# Recognition of a CUB domain by a minibinder

One leucine on a CUB domain of human CUB and sushi domain-containing protein 1 met its partner in two ways. Its backbone paired with the first strand of a 64-residue minibinder, while side chains from that strand and from a helix gathered against it. All structures and binding effects described here were predicted by computation, and none was measured in a laboratory.

Target sequence: CGASVKGNEGTLLSPNFPSNYDNNHECIYKIETEAGKGIHLRTRSFQLFEGDTLKVYDGKDSSSRPLGTFTKNELLGLILNSTSNHLWLEFNTNGSDTDQGFQLTYTSF

Starting binder: SDRHFFAQKNDGTAVALVIAPDGTGRYSPSSSFDSPFEDLDEDYADLSDDEAVAVIAEILEALQ

Modelled complex:
């Protein structure tokens, strides 16, 4: 699971959205927008079960500056801003219950 | 600019959808924006983001 997307705006959905995602996955999402600009990342929907996380990095990989680690509804209503034109997202689910997941939107600014 | 949408099922079945600024859409039944795209029906012109999410979900259900 996961995706690599290029373009200046778009939407990423968790697996099976709007139905529940599955247990015991690591999905990697890579976003690349036009060079020289940052990325706004927003949620239209964000509902994870406790213990499942979305980690967001400002760059090309997980060694990049972390923007945060989010569970439950923690990213709903927030806007994350990168300084680079790359985001690296890690969606990790454990063996517990699951929830609806996410609908993320990104735009270049 | 183009609006990009990506969805997949838990089994790995995936769809990429692109809505152009003129409102026309195209999709690919794959996990990559580099795969061949098919035109959406003209009845799906000028989709909003919420409508596009509903359409991509519908396409996913049609794939097996």
């Amino acid at each position: 699971c996961g995706a690599s997307v290029k373009g200046n705006e778009g939407t990423l959905l968790s697996p099976n959205f709007p139905s529940n995602y599955d247990n015991n996955h690591e999905c990697i999402y890579k976003i690349e927008t036009e060079a020289g600009k940052g990325i706004h990342l927003r949620t239209r929907s964000f509902q994870l079960f406790e213990g499942d996380t979305l980690k967001v990095y400002d760059g090309k990989d997980s060694s990049s500056r972390p923007l945060g680690t989010f569970t439950k509804n923690e990213l709903l209503g927030l806007i994350l801003n990168s300084t680079s034109n790359h985001l690296w997202l890690e969606f990790n689910t454990n063996g517990s219950d699951t929830d609806q997941g996410f609908q993320l939107t990104y735009t270049s600014f | 600019s183009d609006r990009h949408f990506f969805a997949q099922k838990n089994d790995g079945t995936a769809v990429a959808l692109v809505i152009a600024p003129d409102g026309t859409g195209r999709y690919s039944p794959s996990s990559s924006f580099d795969s061949p795209f098919e035109d959406l029906d003209e009845d799906y012109a000028d989709l909003s983001d919420d409508e596009a999410v509903a359409v991509i979900a519908e396409i996913l259900e049609a794939l097996q």

That leucine was target Leu13. Binder His4, Phe6 and Gln8 made backbone hydrogen bonds along target Glu9, Thr11, Leu13 and Asn16. From the helix, binder Val53 rested on target Leu13, and binder Asp50 formed a salt bridge with target Arg44. Each step made replacements in the template, meaning the best binder up to that point.

## Step 1: Phe5 to Tyr and Asn10 to Leu

Owing to Phe5 to Tyr and Asn10 to Leu, the predicted complex weakened greatly. Binder Phe5 had lain against target Thr11, while binder Asn10 had touched target Asn16 and Asp22 and hydrogen-bonded to the backbone of target Asn20. A leucine side chain cannot make such a bond, but the variant had no reliable pose, and neither replacement could be singled out.

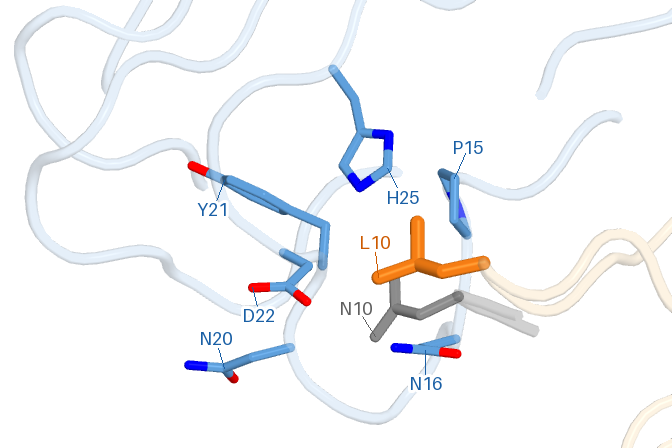
Binder Asn10 to Leu near target Asn16, Asn20 and Asp22, with the old side chain gray, the new one orange and target residues blue. Throughout, dashed lines are the polar contacts of just the one model drawn; the text counts only contacts that most of the models share.

## Step 2: Phe5 to Lys and Lys9 to Gln

The mutant combining Phe5 to Lys with Lys9 to Gln looked like a large setback in the prediction. It could not be placed with confidence. Binder Lys9 had only grazed target Asn16, so losing the aromatic cover over target Thr11 seemed the likelier cause.

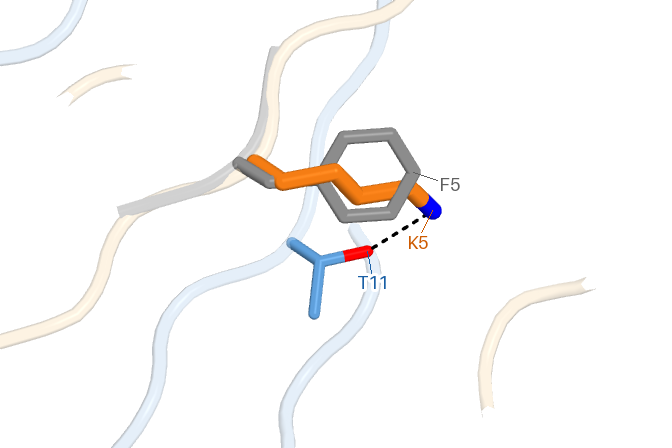
Binder Phe5 to Lys beside target Thr11.

## Step 3: Asp2 to His

The interaction made by the Asp2 to His variant kept roughly the template's predicted strength. Either loop residue merely brushed target Glu9, and a new contact between binder His4 and target Gly7 brought no evident benefit. The replacement was not retained.

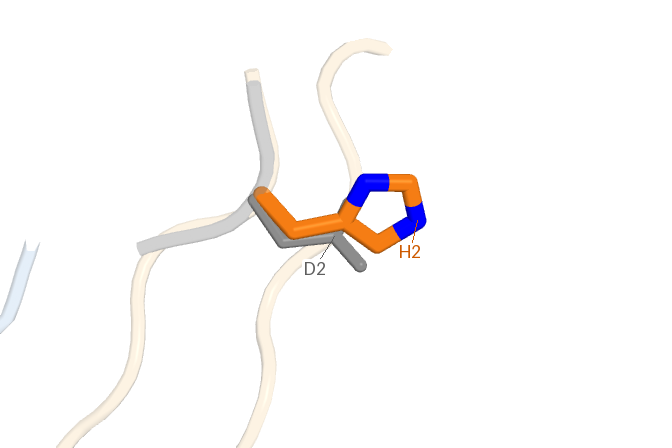
Binder Asp2 to His, with no target residue near enough to be drawn.

## Step 4: Phe6 to Ile and Ile56 to His

With Phe6 to Ile and Ile56 to His, the modelled complex became far weaker. Binder Phe6 had nestled against target Ala3 and Leu12, whereas binder Ile56 had scarcely reached target Leu13. A shorter, branched side chain may have filled the ring's space poorly, although no dependable structure emerged and the helix replacement could also have contributed.

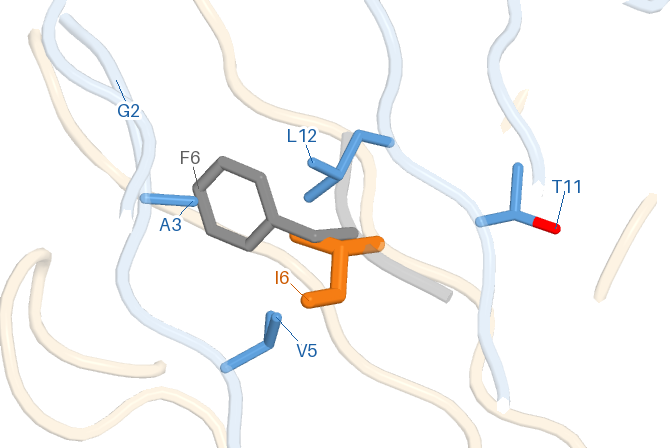
Binder Phe6 to Ile among target Ala3, Val5 and Leu12.

## Step 5: Phe6 to Met and Ala7 to Leu

The Phe6 to Met and Ala7 to Leu mutant looked, frankly, much worse in predicted binding. No convincing bound arrangement was found. Methionine removed the ring beside target Ala3 and Leu12, and leucine added bulk where binder Ala7 had met target Leu13. Either could have disturbed the strand pairing.

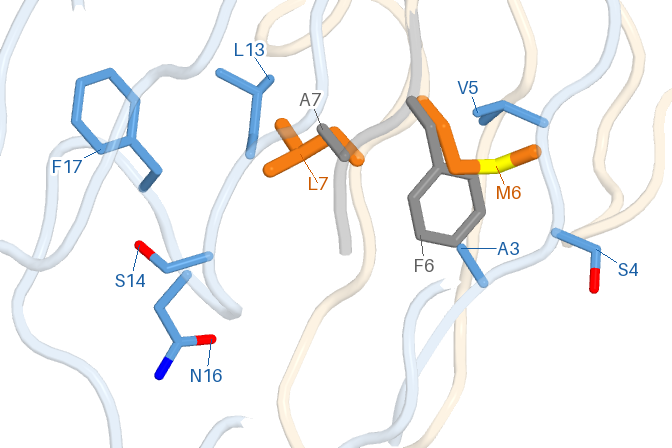
Binder Phe6 to Met and Ala7 to Leu near target Ala3, Val5 and Leu13.

## Step 6: Ala7 to Phe and Asn10 to Leu

The variant bearing Ala7 to Phe and Asn10 to Leu lost much predicted strength against the template. Crowding at target Leu13 and loss of the hydrogen bond to target Asn20 were both plausible, but its position was too uncertain to tell. The starting binder remained the template.

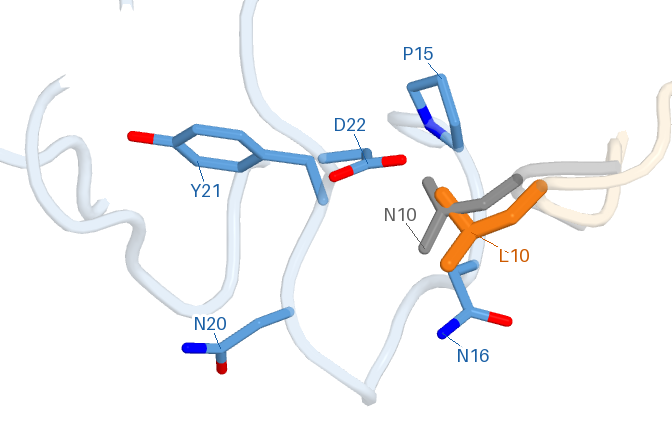
Binder Asn10 to Leu beside target Asn16, Asn20, Tyr21 and Asp22.

## Step 7: His4 to Leu

Owing to His4 to Leu, the predicted complex strengthened greatly. Binder Leu4 preserved the backbone hydrogen bonds to target Glu9 and Thr11 and added packing against target Val5. In this setting, a nonpolar contact probably reinforced a position previously held through its backbone. The variant became the template.

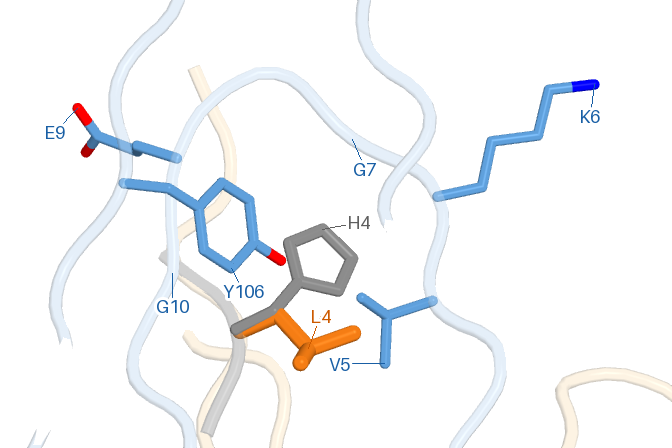
Binder His4 to Leu near target Val5, Glu9 and Tyr106.

## Step 8: Arg3 to Phe and Leu4 to Gly

The Arg3 to Phe and Leu4 to Gly mutant looked like a severe loss in computed binding. Binder Arg3 had rested against target Glu9, an acidic neighbor presumably less suited to phenylalanine. Glycine removed the side chain that had reached target Val5 and may have loosened the strand. No trustworthy pose resulted, and the effects could not be separated.

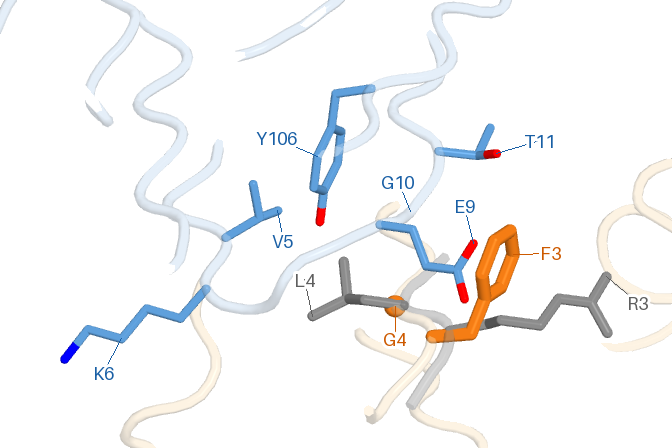
Binder Arg3 to Phe and Leu4 to Gly near target Val5, Glu9 and Thr11.

## Step 9: Arg3 to Leu and Asn10 to His

The interaction made by the Arg3 to Leu and Asn10 to His variant fell far below the template's predicted strength. Its binding geometry was unresolved. In the template, binder Asn10 had fitted against target Asn16, Tyr21 and Asp22 and hydrogen-bonded to that loop's backbone. A histidine ring may have matched the loop poorly, though removing the arginine beside target Glu9 could also have mattered.

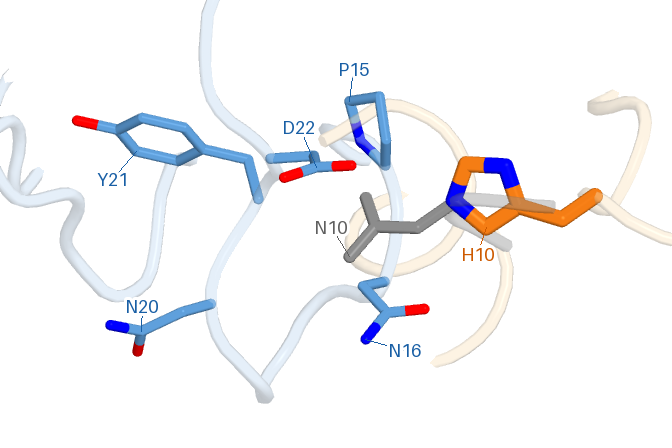
Binder Asn10 to His, overlaid on the template's pose, near target Asn16, Asn20 and Asp22.

## Step 10: Leu4 to His, Lys9 to Asp and Ala16 to Asn

With Leu4 to His, Lys9 to Asp and Ala16 to Asn, the modelled complex strengthened. Binder position 4 gave up target Val5 for contacts with target Lys6 and Gly7, including a hydrogen bond to the lysine's backbone. Binder Asp9, like its predecessor, only skimmed target Pro15 and Asn16. On the second strand, binder Asn16 came just within reach of target Ser4 and Val5.

Elsewhere, binder Phe33 left target Val5 and paired its backbone with target Ser4, while binder Asp34 gained a salt bridge to target Lys6. Binder Phe6 traded target Gly2 for Val5, and binder Asn10 lost a backbone hydrogen bond to target Asn16. Since histidine alone had ranked well below leucine, one or both accompanying replacements probably favored this rearrangement. All three were carried forward.

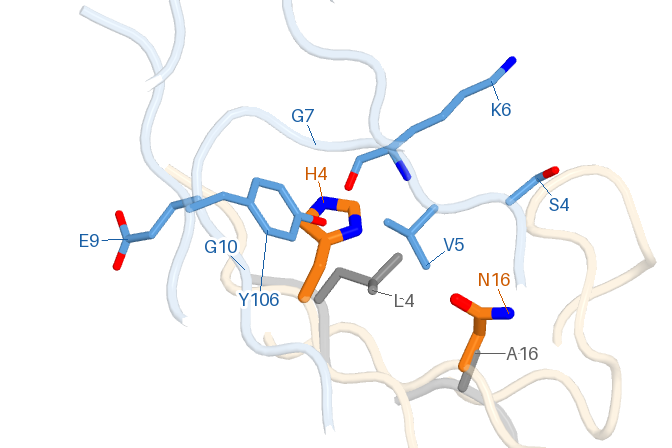
Binder Leu4 to His and Ala16 to Asn near target Ser4, Val5, Lys6 and Gly7.

## Step 11: Phe6 to Met

The Phe6 to Met mutant looked like a major reversal in predicted affinity. Methionine still touched target Ala3, Val5 and Leu12 and kept the backbone pairing, and binder Ser31 even gained contact with target Ala3. The contacts thus left the loss unexplained. A broad, rigid ring may have filled this nonpolar patch better than a flexible chain.

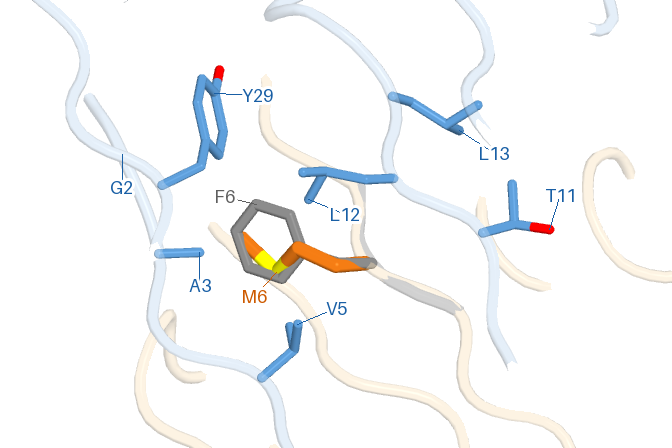
Binder Phe6 to Met among target Ala3, Val5, Leu12 and Tyr29.

## Step 12: Phe33 to Asp and Asp50 to Phe

The variant with Phe33 to Asp and Asp50 to Phe lost predicted strength against the template. Binder Asp33 kept the pairing with target Ser4 and formed a salt bridge to target Lys6, but binder Asp34 lost its own bridge to that lysine. Binder Phe50 gave up the bridge to target Arg44 and found no stable contact. One ion pair was thus relocated and another removed, which plausibly explained the decline.

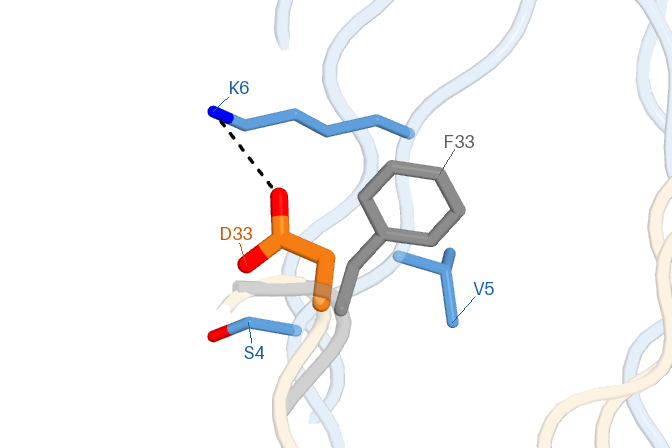
Binder Phe33 to Asp beside target Ser4, Val5 and Lys6.

## Step 13: Asp2 to His and Ile56 to Arg

Owing to Asp2 to His and Ile56 to Arg, the computed complex weakened sharply. It had no well-defined pose. Asp2 to His had been about neutral in an earlier template, so suspicion fell on the arginine, a long, charged residue where isoleucine had lightly touched nonpolar target Leu13.

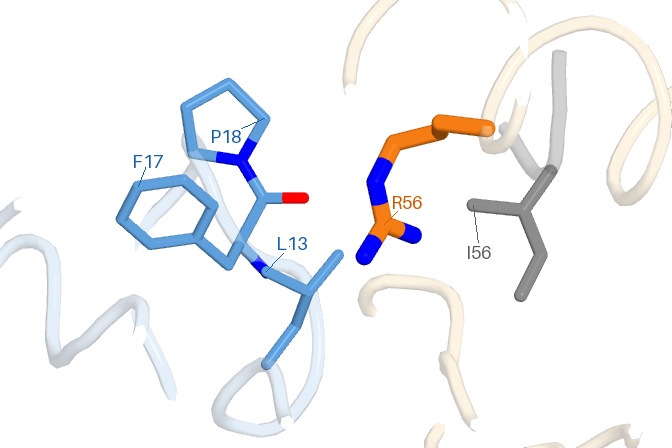
Binder Ile56 to Arg, overlaid on the template's pose, near target Leu13, Phe17 and Pro18.

## Step 14: Ser31 to Asp

The Ser31 to Asp mutant looked essentially level with the template in predicted binding. Both residues held target Ser4 through a backbone hydrogen bond, which apparently depended little on the side chain. Serine was retained.

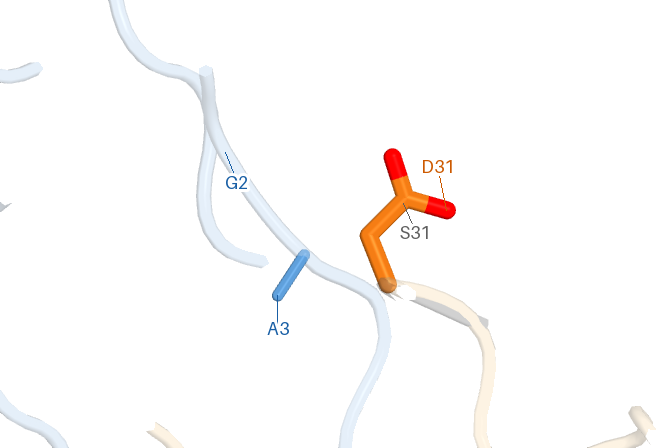
Binder Ser31 to Asp near target Gly2 and Ala3.

## Step 15: His4 to Thr and Ser32 to Asp

The interaction made by the His4 to Thr and Ser32 to Asp variant gained predicted strength over the template. Binder Thr4 shed histidine's packing against target Lys6 and Gly7 but kept its hydrogen bonds, adding others to target Tyr106 and the backbone of target Glu9. Binder Asp32, like the serine, hardly touched target Ser4, while binder Ser31 and Phe33 settled against target Ala3 and Val5, respectively. A compact hydroxyl group seemed suited to the polar niche, although the loop could have shared the credit. Both replacements were kept.

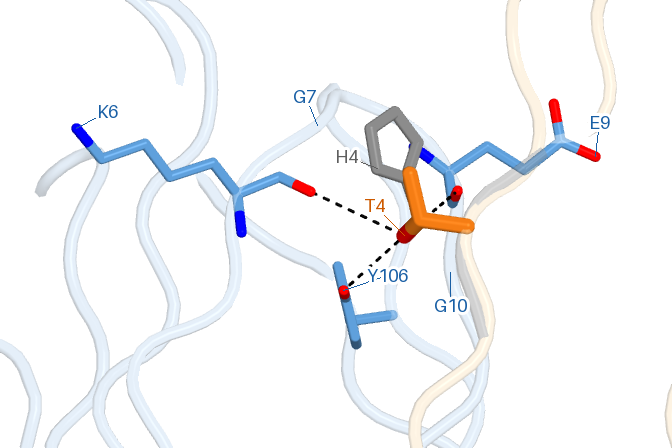
Binder His4 to Thr near target Lys6, Glu9 and Tyr106.

## Step 16: Asp39 to Ser

After Asp39 to Ser, the predicted complex held about as before. Neither residue at this loop position made lasting contact with the target, and the template was unchanged.

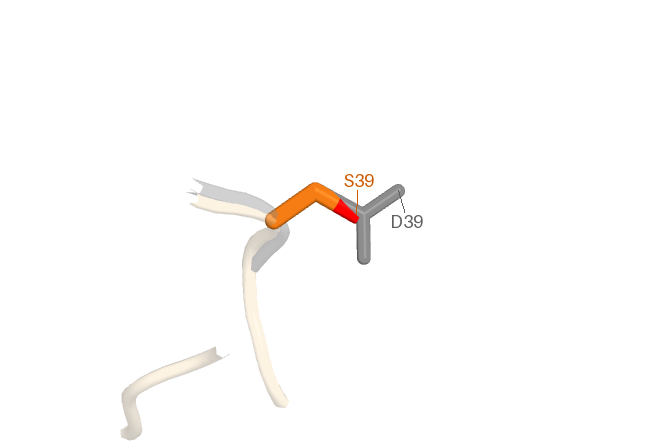
Binder Asp39 to Ser, with no target residue close enough to be shown.

## What the target favored

The best design carried His4 to Thr, Lys9 to Asp, Ala16 to Asn and Ser32 to Asp. Its interface was confidently modelled, and its predicted binding far exceeded that of the starting binder.

Final binder: SDRTFFAQDNDGTAVNLVIAPDGTGRYSPSSDFDSPFEDLDEDYADLSDDEAVAVIAEILEALQ

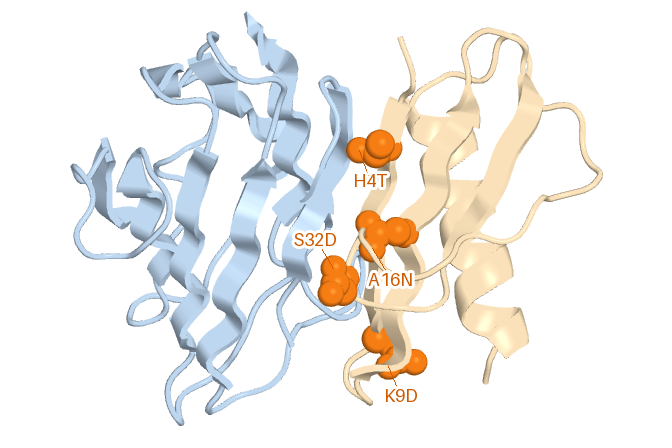
The final complex, with the target pale blue, the binder pale orange and side chains differing from the start as orange spheres.

The predictions favored a binder strand paired with the target backbone through positions 4, 6 and 8. Binder position 6 preferred phenylalanine to methionine against target Ala3, Val5 and Leu12. Binder position 4 could use leucine against target Val5 or, in the best combination, threonine bonded to target Tyr106 and the nearby backbone.

Around this core, the favored design held binder Arg3 against target Glu9, binder Phe5 over target Thr11, binder Asn10 at the target's polar loop and binder Val53 on target Leu13. Binder residues 31 and 33 paired with target Ser4, while acidic binder residues 34 and 50 answered target Lys6 and Arg44.

The predictions disfavored binders with glycine at position 4, bulk at 7, leucine or histidine at 10, histidine or arginine at 56, or loss of Arg3, Phe5 or Asp50, although all these warnings rested on paired replacements. The single replacements at binder positions 2, 31 and 39 made little predicted difference.